Designing a minibinder against a bacterial DNA methyltransferase

A tyrosine stands out among the aliphatic side chains of this helical site, touching a loop of the starting binder and hydrogen-bonding to its backbone. The target is a bacterial adenine-specific, site-specific DNA methyltransferase, or possibly one domain of it, and the binder is a 70-residue miniprotein that meets it with loops and β-strands.

Target sequence: MEKLLSFSNYMDQLARKYGVSHVFSDFLEMTVCALSLGQMEDRYFEIIKGYDKDELMVFSSALAAIVIEMENDGEGLKDGFGDFFMEHISYGKAGQFFTPEHICEMMALITIGEIRDGERIADPCCGSGRTLLAAARINRKARFYGADIDRTCAMMCLVNMCLNGMFGEVACMNTLTNQFFSGWQVNPHPITGAPYIVPISEDESYMVLQLPKHKDEQSKIKQQVLPVFDPVELSPIYKQPIQQLLFDF

Starting binder: MKKEYEFFRSSDPEAPLVGFLKIRGKTYIVFPVDEDQVVVQFYKNGKLKTKPLLNEEEELEELEEEIEEE

In silico complex, binder last:
């Protein structure tokens, strides 16, 4: 079947009418809403109002395309979005260059070494999440925590984590001032075990509640993951049971 | 489709960009491509597999056999 184009081609189709930054942001947020399994339906329907049925099918095809591209010869853990973002959206503005994935992998091996199951790995300036993806290549059973002040970057990281089965949290926040704007968890669904997205409040955010360990450790946060041993308090929200979603299709 | 394979798609085309496929009591997230094809993602022998799936009985049976070897 050669009907499926690349992610970039689908984005280009929509961008001709709507502008690339707008389309990419809407794509990411539509995907976040879709992966929340009914918890963000009001927001989802608000976003899709701007598009007709044929255009919504292009968004659906773009998500399928990125999932295929992220298979990565069976390795997974590929950043589906960073190269597109850097090439078409940021153009390197405001210093938004993401470290190449192979360098992130090398840095993770040198800096972290080993990661135990359930160990918390945090990146307070996550971008599209390449450092967290590199840490997951060491141990996917860790808990991953990202933050970025840029909402588009936070959503890229979040979708990358969910599609790659990386559990934890992403916050859109200013980590220097501890100012929280929005946040989400990636959790295993209690019935199916599948990764899904749960919106969270500031009070539920590990990134906000995180206490500084040491001044030197704080200065290393930008390019490193730090193991943090705190009680794990995940606040999964079961507002709409998965059984309703399964049968309403 | 047969009950063992239960294709769960949103009946509303404006619904989320994801769907669900239930095989032997286990639920998989699927990603619609067009009217008659989805992409399913699963692990086999520690490797990520991404497989286009037509809504045809033969392809569902092949997928079930492949998943069982996890």
């Amino acid at each position: 079947m050669e009907k499926l184009l690349s992610f970039s081609n689908y984005m280009d189709q929509l961008a001709r009418k709507y502008g690339v930054s707008h389309v990419f942001s809407d794509f990411l947020e539509m995907t976040v809403c879709a992966l929340s399994l009914g918890q963000m339906e009001d927001r989802y329907f608000e976003i899709i109002k701007g598009y007709d049925k044929d255009e919504l099918m292009v968004f659906s095809s773009a998500l399928a395309a990125i999932v295929i591209e992220m298979e990565n010869d069976g390795e997974g853990l590929k950043d589906g979005f960073g190269d597109f973002f850097m090439e078409h959206i940021s153009y390197g503005k405001a210093g938004q260059f993401f470290t190449p994935e192979h360098i992130c992998e090398m840095m993770a091996l040198i800096t972290i070494g080993e990661i135990r199951d359930g160990e918390r790995i945090a990146d307070p300036c996550c971008g599209s999440g390449r450092t967290l993806l590199a840490a997951a290549r060491i141990n996917r059973k860790a808990r991953f925590y990202g933050a970025d002040i840029d909402r588009t970057c936070a959503m890229m990281c979040l979708v990358n984590m969910c599609l790659n089965g990386m559990f934890g949290e992403v916050a859109c926040m200013n980590t220097l001032t501890n100012q929280f704007f929005s946040g989400w968890q990636v959790n295993p669904h209690p019935i199916t075990g599948a990764p899904y997205i749960v919106p969270i409040s500031e009070d539920e955010s590990y990134m906000v509640l995180q206490l500084p360990k040491h001044k030197d450790e704080q200065s290393k946060i930008k390019q490193q993951v730090l193991p943090v041993f705190d009680p794990v308090e995940l606040s999964p929200i079961y507002k709409q049971p998965i059984q309703q979603l399964l049968f309403d299709f | 489709m047969k009950k063992e394979y239960e294709f769960f798609r949103s009946s509303d085309p404006e619904a989320p960009l994801v769907g669900f496929l239930k095989i032997r009591g286990k639920t998989y997230i699927v990603f619609p491509v067009d009217e008659d094809q989805v992409v399913v993602q699963f692990y086999k022998n520690g490797k990520l597999k991404t497989k286009p799936l037509l809504n045809e009985e033969e392809e569902l049976e092949e997928l079930e056999e492949e998943i069982e070897e996890e």

All structures and binding outcomes here come from computation, and none has been measured. Mutations are always in the binder, and each step is compared with the working design, the best one so far.

Step 1. Does R9M+Q37R+L48I make the binder–target association less stable? Prediction: No, stability is about the same. Binder Arg9 only grazes the target's tail, and methionine finds no steady partner. Arg37 stays against target Met1 and adds a hydrogen bond to the backbone of Glu2. Binder Ile48 keeps the backbone hydrogen bond with target Gly74 but trades Glu71 for Phe247. The binder resettles, and its Glu14 forms a salt bridge with target Lys53. Gains and losses may cancel, and the starting binder remains the working design.

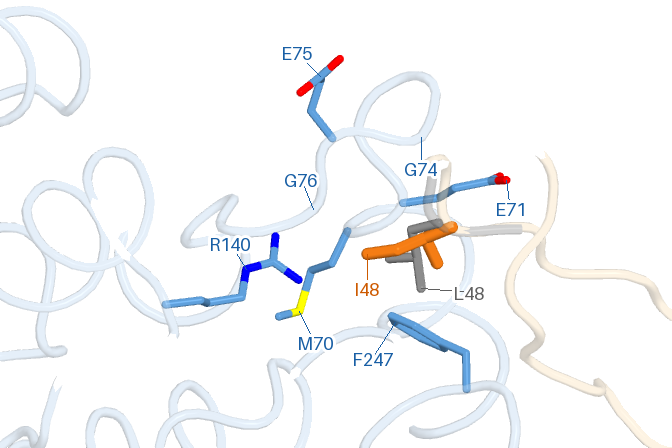
L48I near target Glu71, Gly74 and Phe247, with the old side chain gray, the new one orange and target residues blue. Dashes in these pictures mark polar contacts in a single prediction; the text counts only contacts that most of the models share.

Step 2. If we make P32V, do we lose affinity? Prediction: No, we gain it. Either residue hydrogen-bonds through its backbone to target Ser60, and the binder shifts so that its Ile29 leaves target Ala194. These contacts do not explain the gain. Valine generally suits a β-strand better than proline, so it may support the strand that crosses the site. P32V enters the working design.

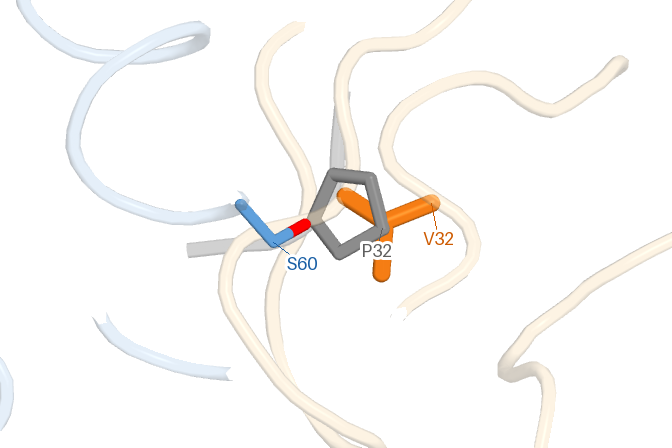
P32V beside target Ser60.

Step 3. Identify the impact of F20Y+T27V+F31P on the binding strength of this binder. Prediction: Binding strength decreases sharply. Binder Phe31 lies against target Leu63, Ala64, Val67 and Leu163. Proline no longer reaches Leu163, and in the altered pose neighboring Val32 loses its hydrogen bond to target Ser60. Binder Tyr20 hydrogen-bonds to the backbone of target Ala34 but gives up Ile242 and Leu246, while Val27 picks up target Thr192 and Ala194. Replacing a large ring with a strand-disrupting proline is the likeliest cause, though it is not isolated. All three are dropped.

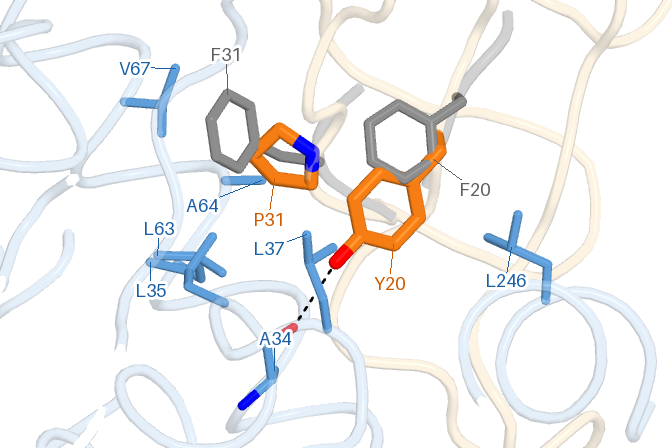
F31P and F20Y with target Ala34, Leu37, Leu63, Ala64 and Val67.

Step 4. True or false: F8Y+L17M+D34N would boost the binder's affinity for the target. Prediction: True, affinity goes up. Like the leucine before it, binder Met17 nestles among target Met30, Ala34, Ser60 and Leu63. As the pose adjusts, it exchanges Tyr44 for Phe59 and loses a backbone hydrogen bond to Ser60. Binder Tyr8 lets go of target Lys239, and Asn34 only skims the surface. Flexible methionine may fit this greasy pocket well, but the credit belongs to the set, which is carried forward.

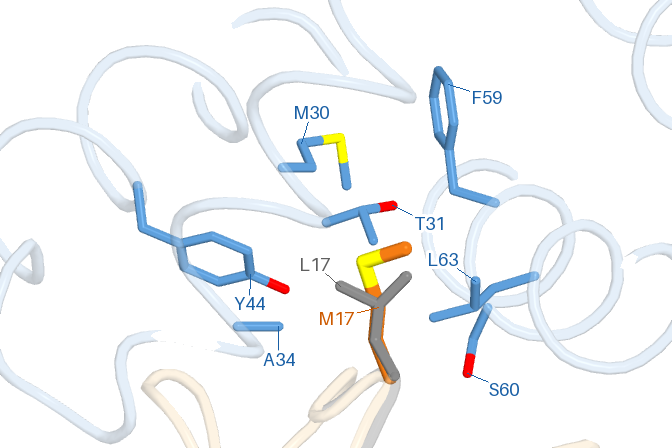
L17M among target Met30, Ala34, Tyr44, Phe59, Ser60 and Leu63.

Step 5. Does Y5I weaken or strengthen binding to the target? Prediction: Neither; it's steady. Binder Tyr5 rests against Phe247 and Phe249 in the target's tail, whereas isoleucine makes no lasting contact. The binder also moves, parting its Val18 from target Leu35. The aromatic contacts with the tail therefore seem dispensable. The working design keeps Tyr5.

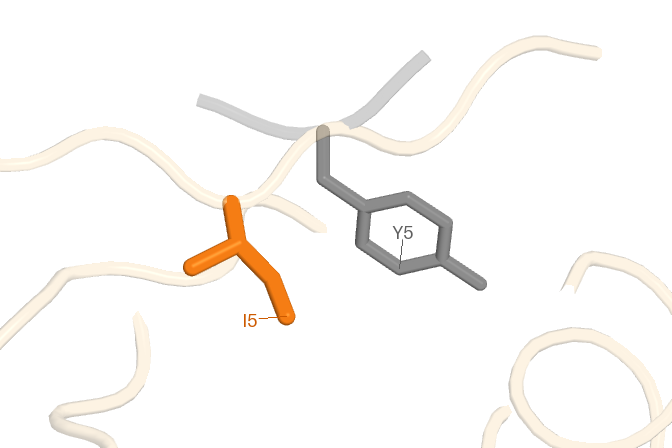
Y5I, with the old binder laid onto the new pose and no target residue close enough to draw.

Step 6. Does T27G+T50A make the association less stable? Prediction: Yes, it becomes far less stable, and the complex cannot be modelled with confidence. In the working design, binder Thr27 touches target Thr192, while Thr50 sits against Val67, Ile68 and Glu71 and hydrogen-bonds to Glu71 through its backbone. Both threonines are in strands, which favor β-branched residues, so trimming them may cost sheet stability as well as contact. The pair is discarded.

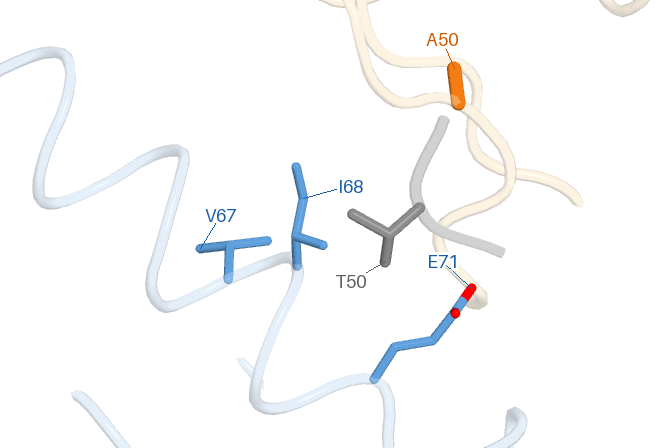
T50A laid onto the earlier design's pose, beside target Val67, Ile68 and Glu71.

Step 7. If we make Y8D+N55S, do we lose affinity? Prediction: Yes, affinity falls. Neither position has a steady target contact before or after, so direct contacts offer no explanation. The binder repositions, its Ile29 gaining target Ala194 and its Val18 losing Leu35. Aspartate is a poor strand former and might unsettle the binder's first strand. Neither mutation is kept.

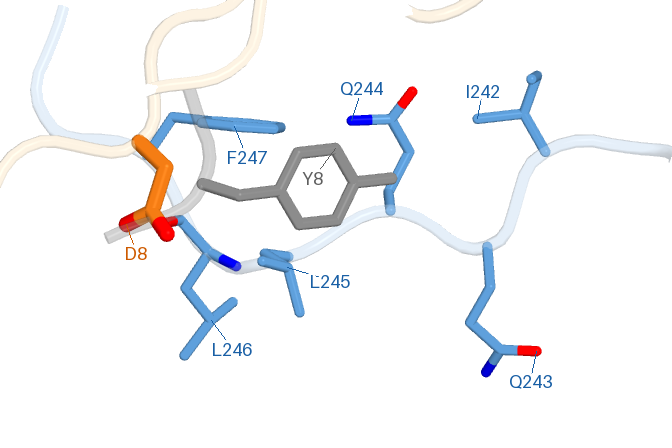
Y8D near the target segment from Ile242 to Phe247.

Step 8. Identify the impact of F7V+E14I+F31S on binding strength. Prediction: Binding strength decreases greatly. Of the target patch that binder Phe31 covers, serine retains only Ala64, abandoning Leu63, Val67 and Leu163. The pose changes, with binder Val7 out of touch with target Phe247 and Ile14 merely brushing Phe45, Ile48 and Leu56. Together with step 3, this suggests that the patch needs a large hydrophobic side chain, although other mutations are present both times. The working design is unchanged.

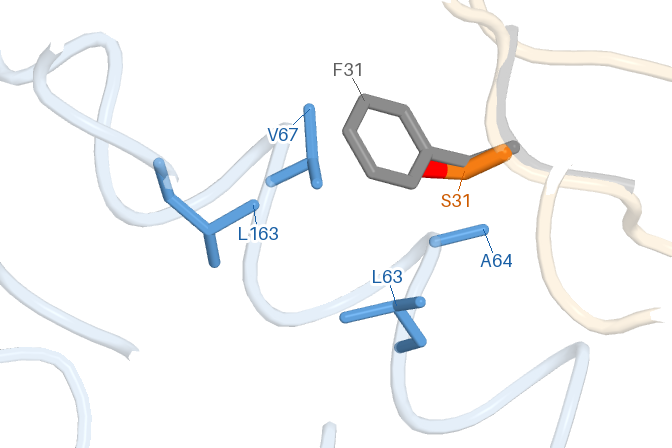
F31S facing target Leu63, Ala64, Val67 and Leu163.

Step 9. True or false: R9F+S11H would boost the binder's affinity. Prediction: True, affinity rises. Binder Arg9 has no steady partner, but phenylalanine settles against target Leu246. His11 keeps the serine's contact with target Tyr44 and extends to Ala34, and a shift in pose brings binder Ser10 onto target Leu37. The two rings plausibly bury more nonpolar surface, though their shares cannot be separated. Both join the working design.

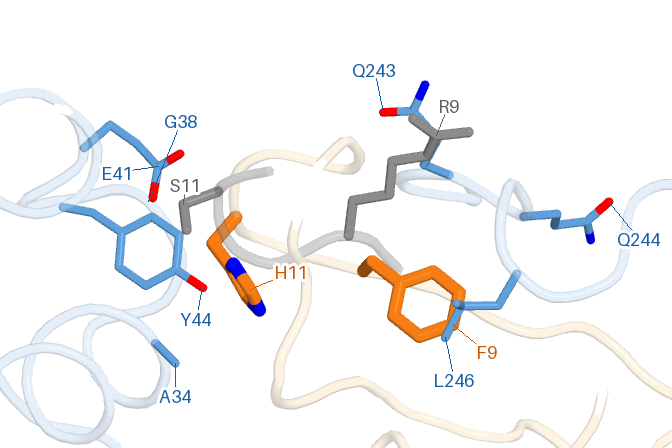
R9F and S11H with target Ala34, Tyr44 and Leu246.

Step 10. Does M17G+K26I+L54M weaken or strengthen binding? Prediction: Weakens, severely, with no reliable placement of the binder. In the working design, Met17 contacts target Met30, Ala34, Tyr44, Ser60 and Leu63. Binder Lys26 has no steady partner, and Leu54 touches only target Met1. Glycine would empty the pocket and loosen the loop, making M17G the main suspect among the three. None is adopted.

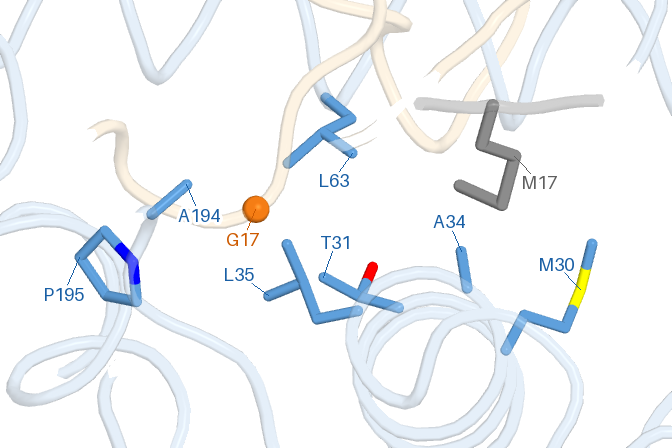
M17G laid onto the earlier design's pose, near target Met30, Thr31, Ala34 and Leu63.

Step 11. Does S10A+K49R+N55P make the association less stable? Prediction: No, it becomes more stable. Binder Ala10 loses the serine's backbone hydrogen bond with target Gly38 and now only grazes Leu37. Arg49, like lysine, hardly meets target Glu71, and Pro55 gives up target Phe247. Elsewhere, binder Asp12 gains target Tyr44 and Asn34 gains Met57. Binder Thr50 now hydrogen-bonds to target Glu71 through its side chain instead of its backbone, while Pro16 loses its bond to target Ser60. The mutated residues' own contacts do not account for the improvement, which may be indirect. All three are carried forward.

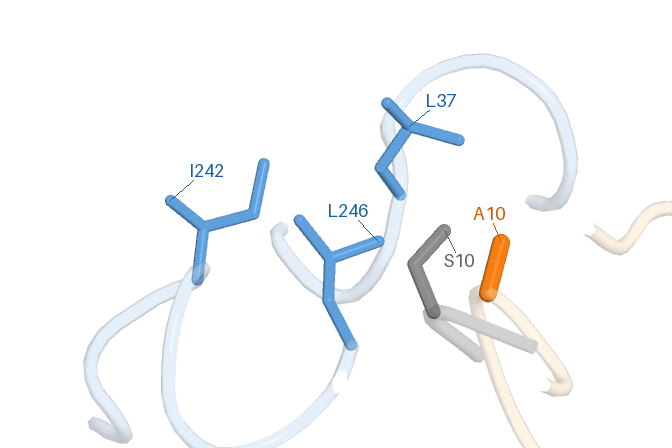
S10A near target Leu37, Ile242 and Leu246.

Step 12. If we make P16S+F20I+P52K, do we lose affinity? Prediction: Yes, affinity drops. Binder position 16 stays at the fringe of the interface, and Ile20 meets target Tyr238 in place of Leu37. Lys52 swaps the proline's contact with target Met1 for a hydrogen bond to the backbone of Glu2. In the new pose, binder Leu54 also leaves Met1, and Gln37 loses its own bond to Glu2. A looser hold on the target's N-terminus and Leu37 may be responsible. The set is dropped.

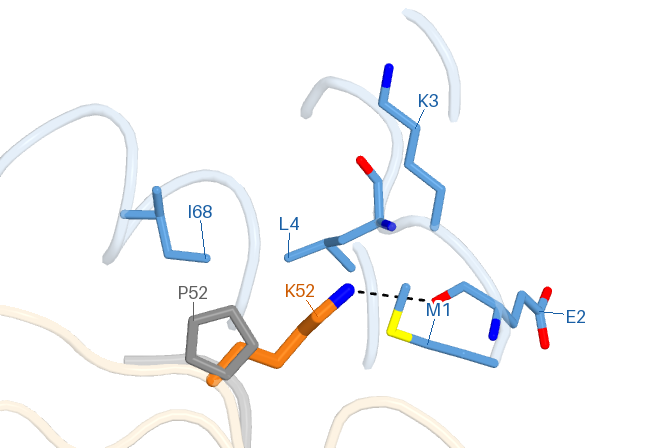
P52K beside target Met1, Glu2, Leu4 and Ile68.

Step 13. Identify the impact of F7L on binding strength. Prediction: Binding strength is essentially unaffected. Binder Phe7 just brushes target Phe249, and leucine just brushes Leu245. Binder Ala10 gains target Leu37 while Asn34 loses Met57. Either hydrophobic residue appears adequate at this peripheral position, and Phe7 stays.

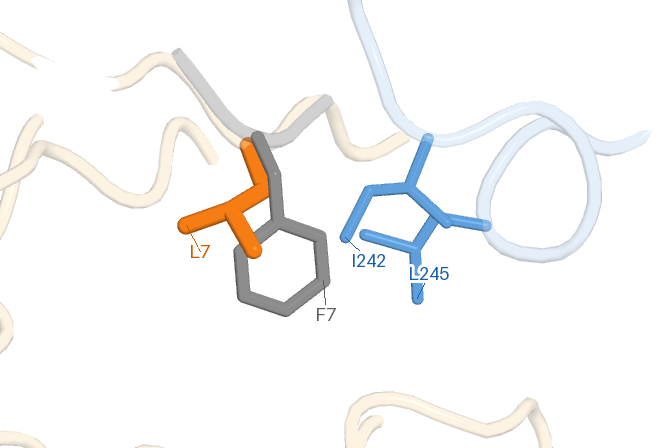
F7L near target Ile242 and Leu245.

Step 14. True or false: T27G+Q41F would boost the binder's affinity. Prediction: False; affinity goes down steeply. Binder Phe41 makes firmer contact with target Val67 than glutamine does, but Gly27 loses target Thr192. The binder shifts, taking its Leu48 off target Gly74 and its Asn34 off Met57, although backbone hydrogen bonds to target Ser60 and Glu71 return. T27G recurs from step 6, which hints that glycine weakens this strand, but the bulky new ring could also contribute. Neither is retained.

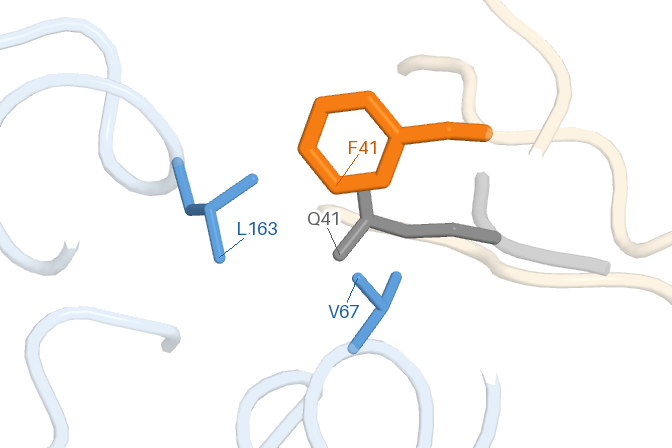
Q41F beside target Val67 and Leu163.

Step 15. Does V18A+R49Q+L53F weaken or strengthen binding? Prediction: Weakens. Binder Val18 spans target Ala34 and Leu35, whereas alanine reaches only Leu35. Positions 49 and 53 remain marginal. Binder Asp12 loses its backbone hydrogen bond to target Glu41, and new contacts, such as binder Met17 with target Thr31, evidently do not compensate. The smaller side chain at 18 is a plausible cause. The working design stands.

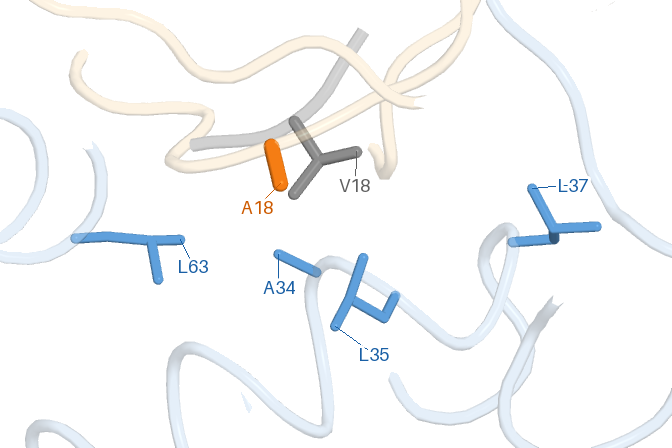
V18A with target Ala34, Leu35, Leu37 and Leu63.

Step 16. Does F9L make the association less stable? Prediction: No, stability is about the same. By now binder Phe9 only skims target Leu245 and Leu246. Leucine rests against Leu246 and forms a backbone hydrogen bond with target Gln244, while binder Asn34 loses target Met57. An aromatic ring seems unnecessary here, but with no clear gain Phe9 remains.

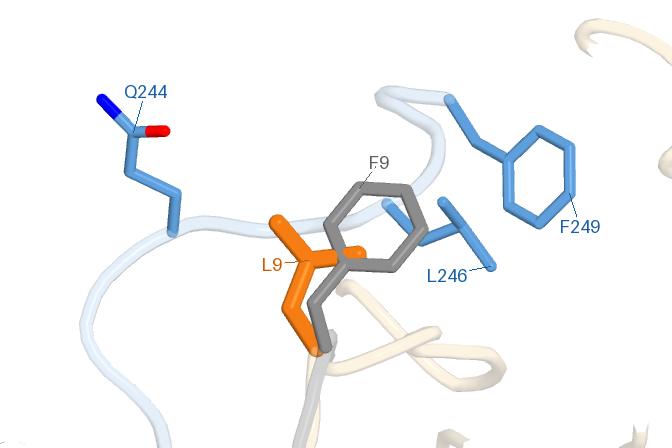
F9L near target Gln244, Leu246 and Phe249.

Step 17. If we make M17F, do we lose affinity? Prediction: Yes, affinity falls a long way. Phenylalanine keeps the methionine's contacts with target Met30, Ala34, Phe59 and Ser60 but loses Tyr44 and Leu63. Nearby, binder Asp12 loses its hydrogen bond to target Glu41. This lone mutation suggests that hydrophobicity is not enough: the pocket accepts leucine or methionine, but apparently fits a rigid ring poorly. Met17 is retained.

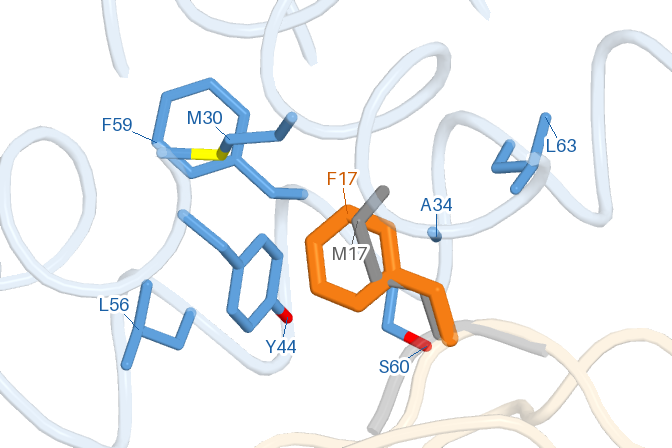
M17F among target Met30, Ala34, Tyr44, Phe59, Ser60 and Leu63.

Step 18. Identify the impact of F7L+T27G+T50A on binding strength. Prediction: Binding strength decreases drastically, and no trustworthy binding pose emerges. F7L alone is neutral in step 13, so suspicion falls on the pair shared with step 6. It removes the binder side chains that meet target Thr192, Val67 and Ile68, along with the hydroxyl that bonds to Glu71. The variant is discarded.

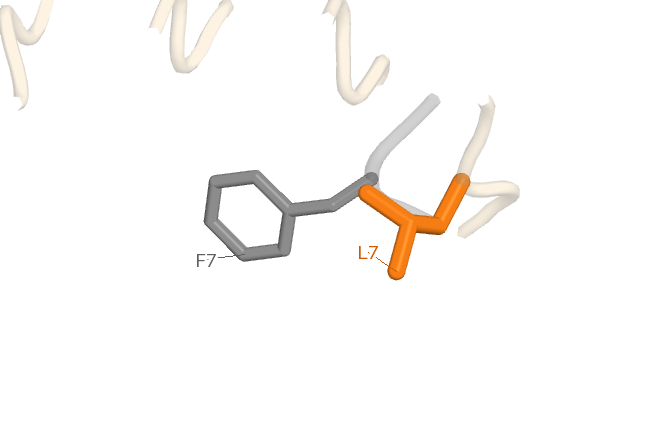
F7L laid onto the earlier design's pose, with no target residue close enough to draw.

The best design overall comes from step 11 and carries F8Y+R9F+S10A+S11H+L17M+P32V+D34N+K49R+N55P. It is predicted to bind far better than the starting binder, with a confidently modelled interface.

Final binder: MKKEYEFYFAHDPEAPMVGFLKIRGKTYIVFVVNEDQVVVQFYKNGKLRTKPLLPEEEELEELEEEIEEE

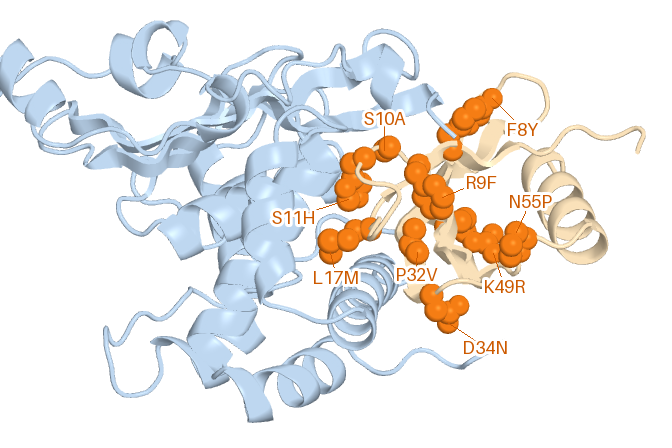
The final complex, with the target pale blue, the binder pale orange and side chains that differ from the start as orange spheres.

What does this target want from a binder? The predictions favor two hydrophobic anchors: a flexible aliphatic side chain such as methionine at binder position 17, in the pocket bounded by target Met30, Tyr44, Phe59 and Leu63, and a large ring at 31, over target Leu63, Ala64, Val67 and Leu163. They favor valine over proline at 32, where the strand hydrogen-bonds to target Ser60 and Ser61. On evidence from combined mutations, they also favor keeping binder Val18, Phe20, Thr27 and Thr50, and pairing His11, beside target Tyr44, with a hydrophobic residue at 9.

The final model has polar links from binder Tyr43 to target Arg140 and from binder Lys47 to target Glu75, though no step tests them. Contacts from binder positions 5 and 7 to the target's tail appear to matter little. The predictions argue against phenylalanine at 17 and, less directly, against glycine at 17 or 27, small residues at 31, and trimming both strand threonines together.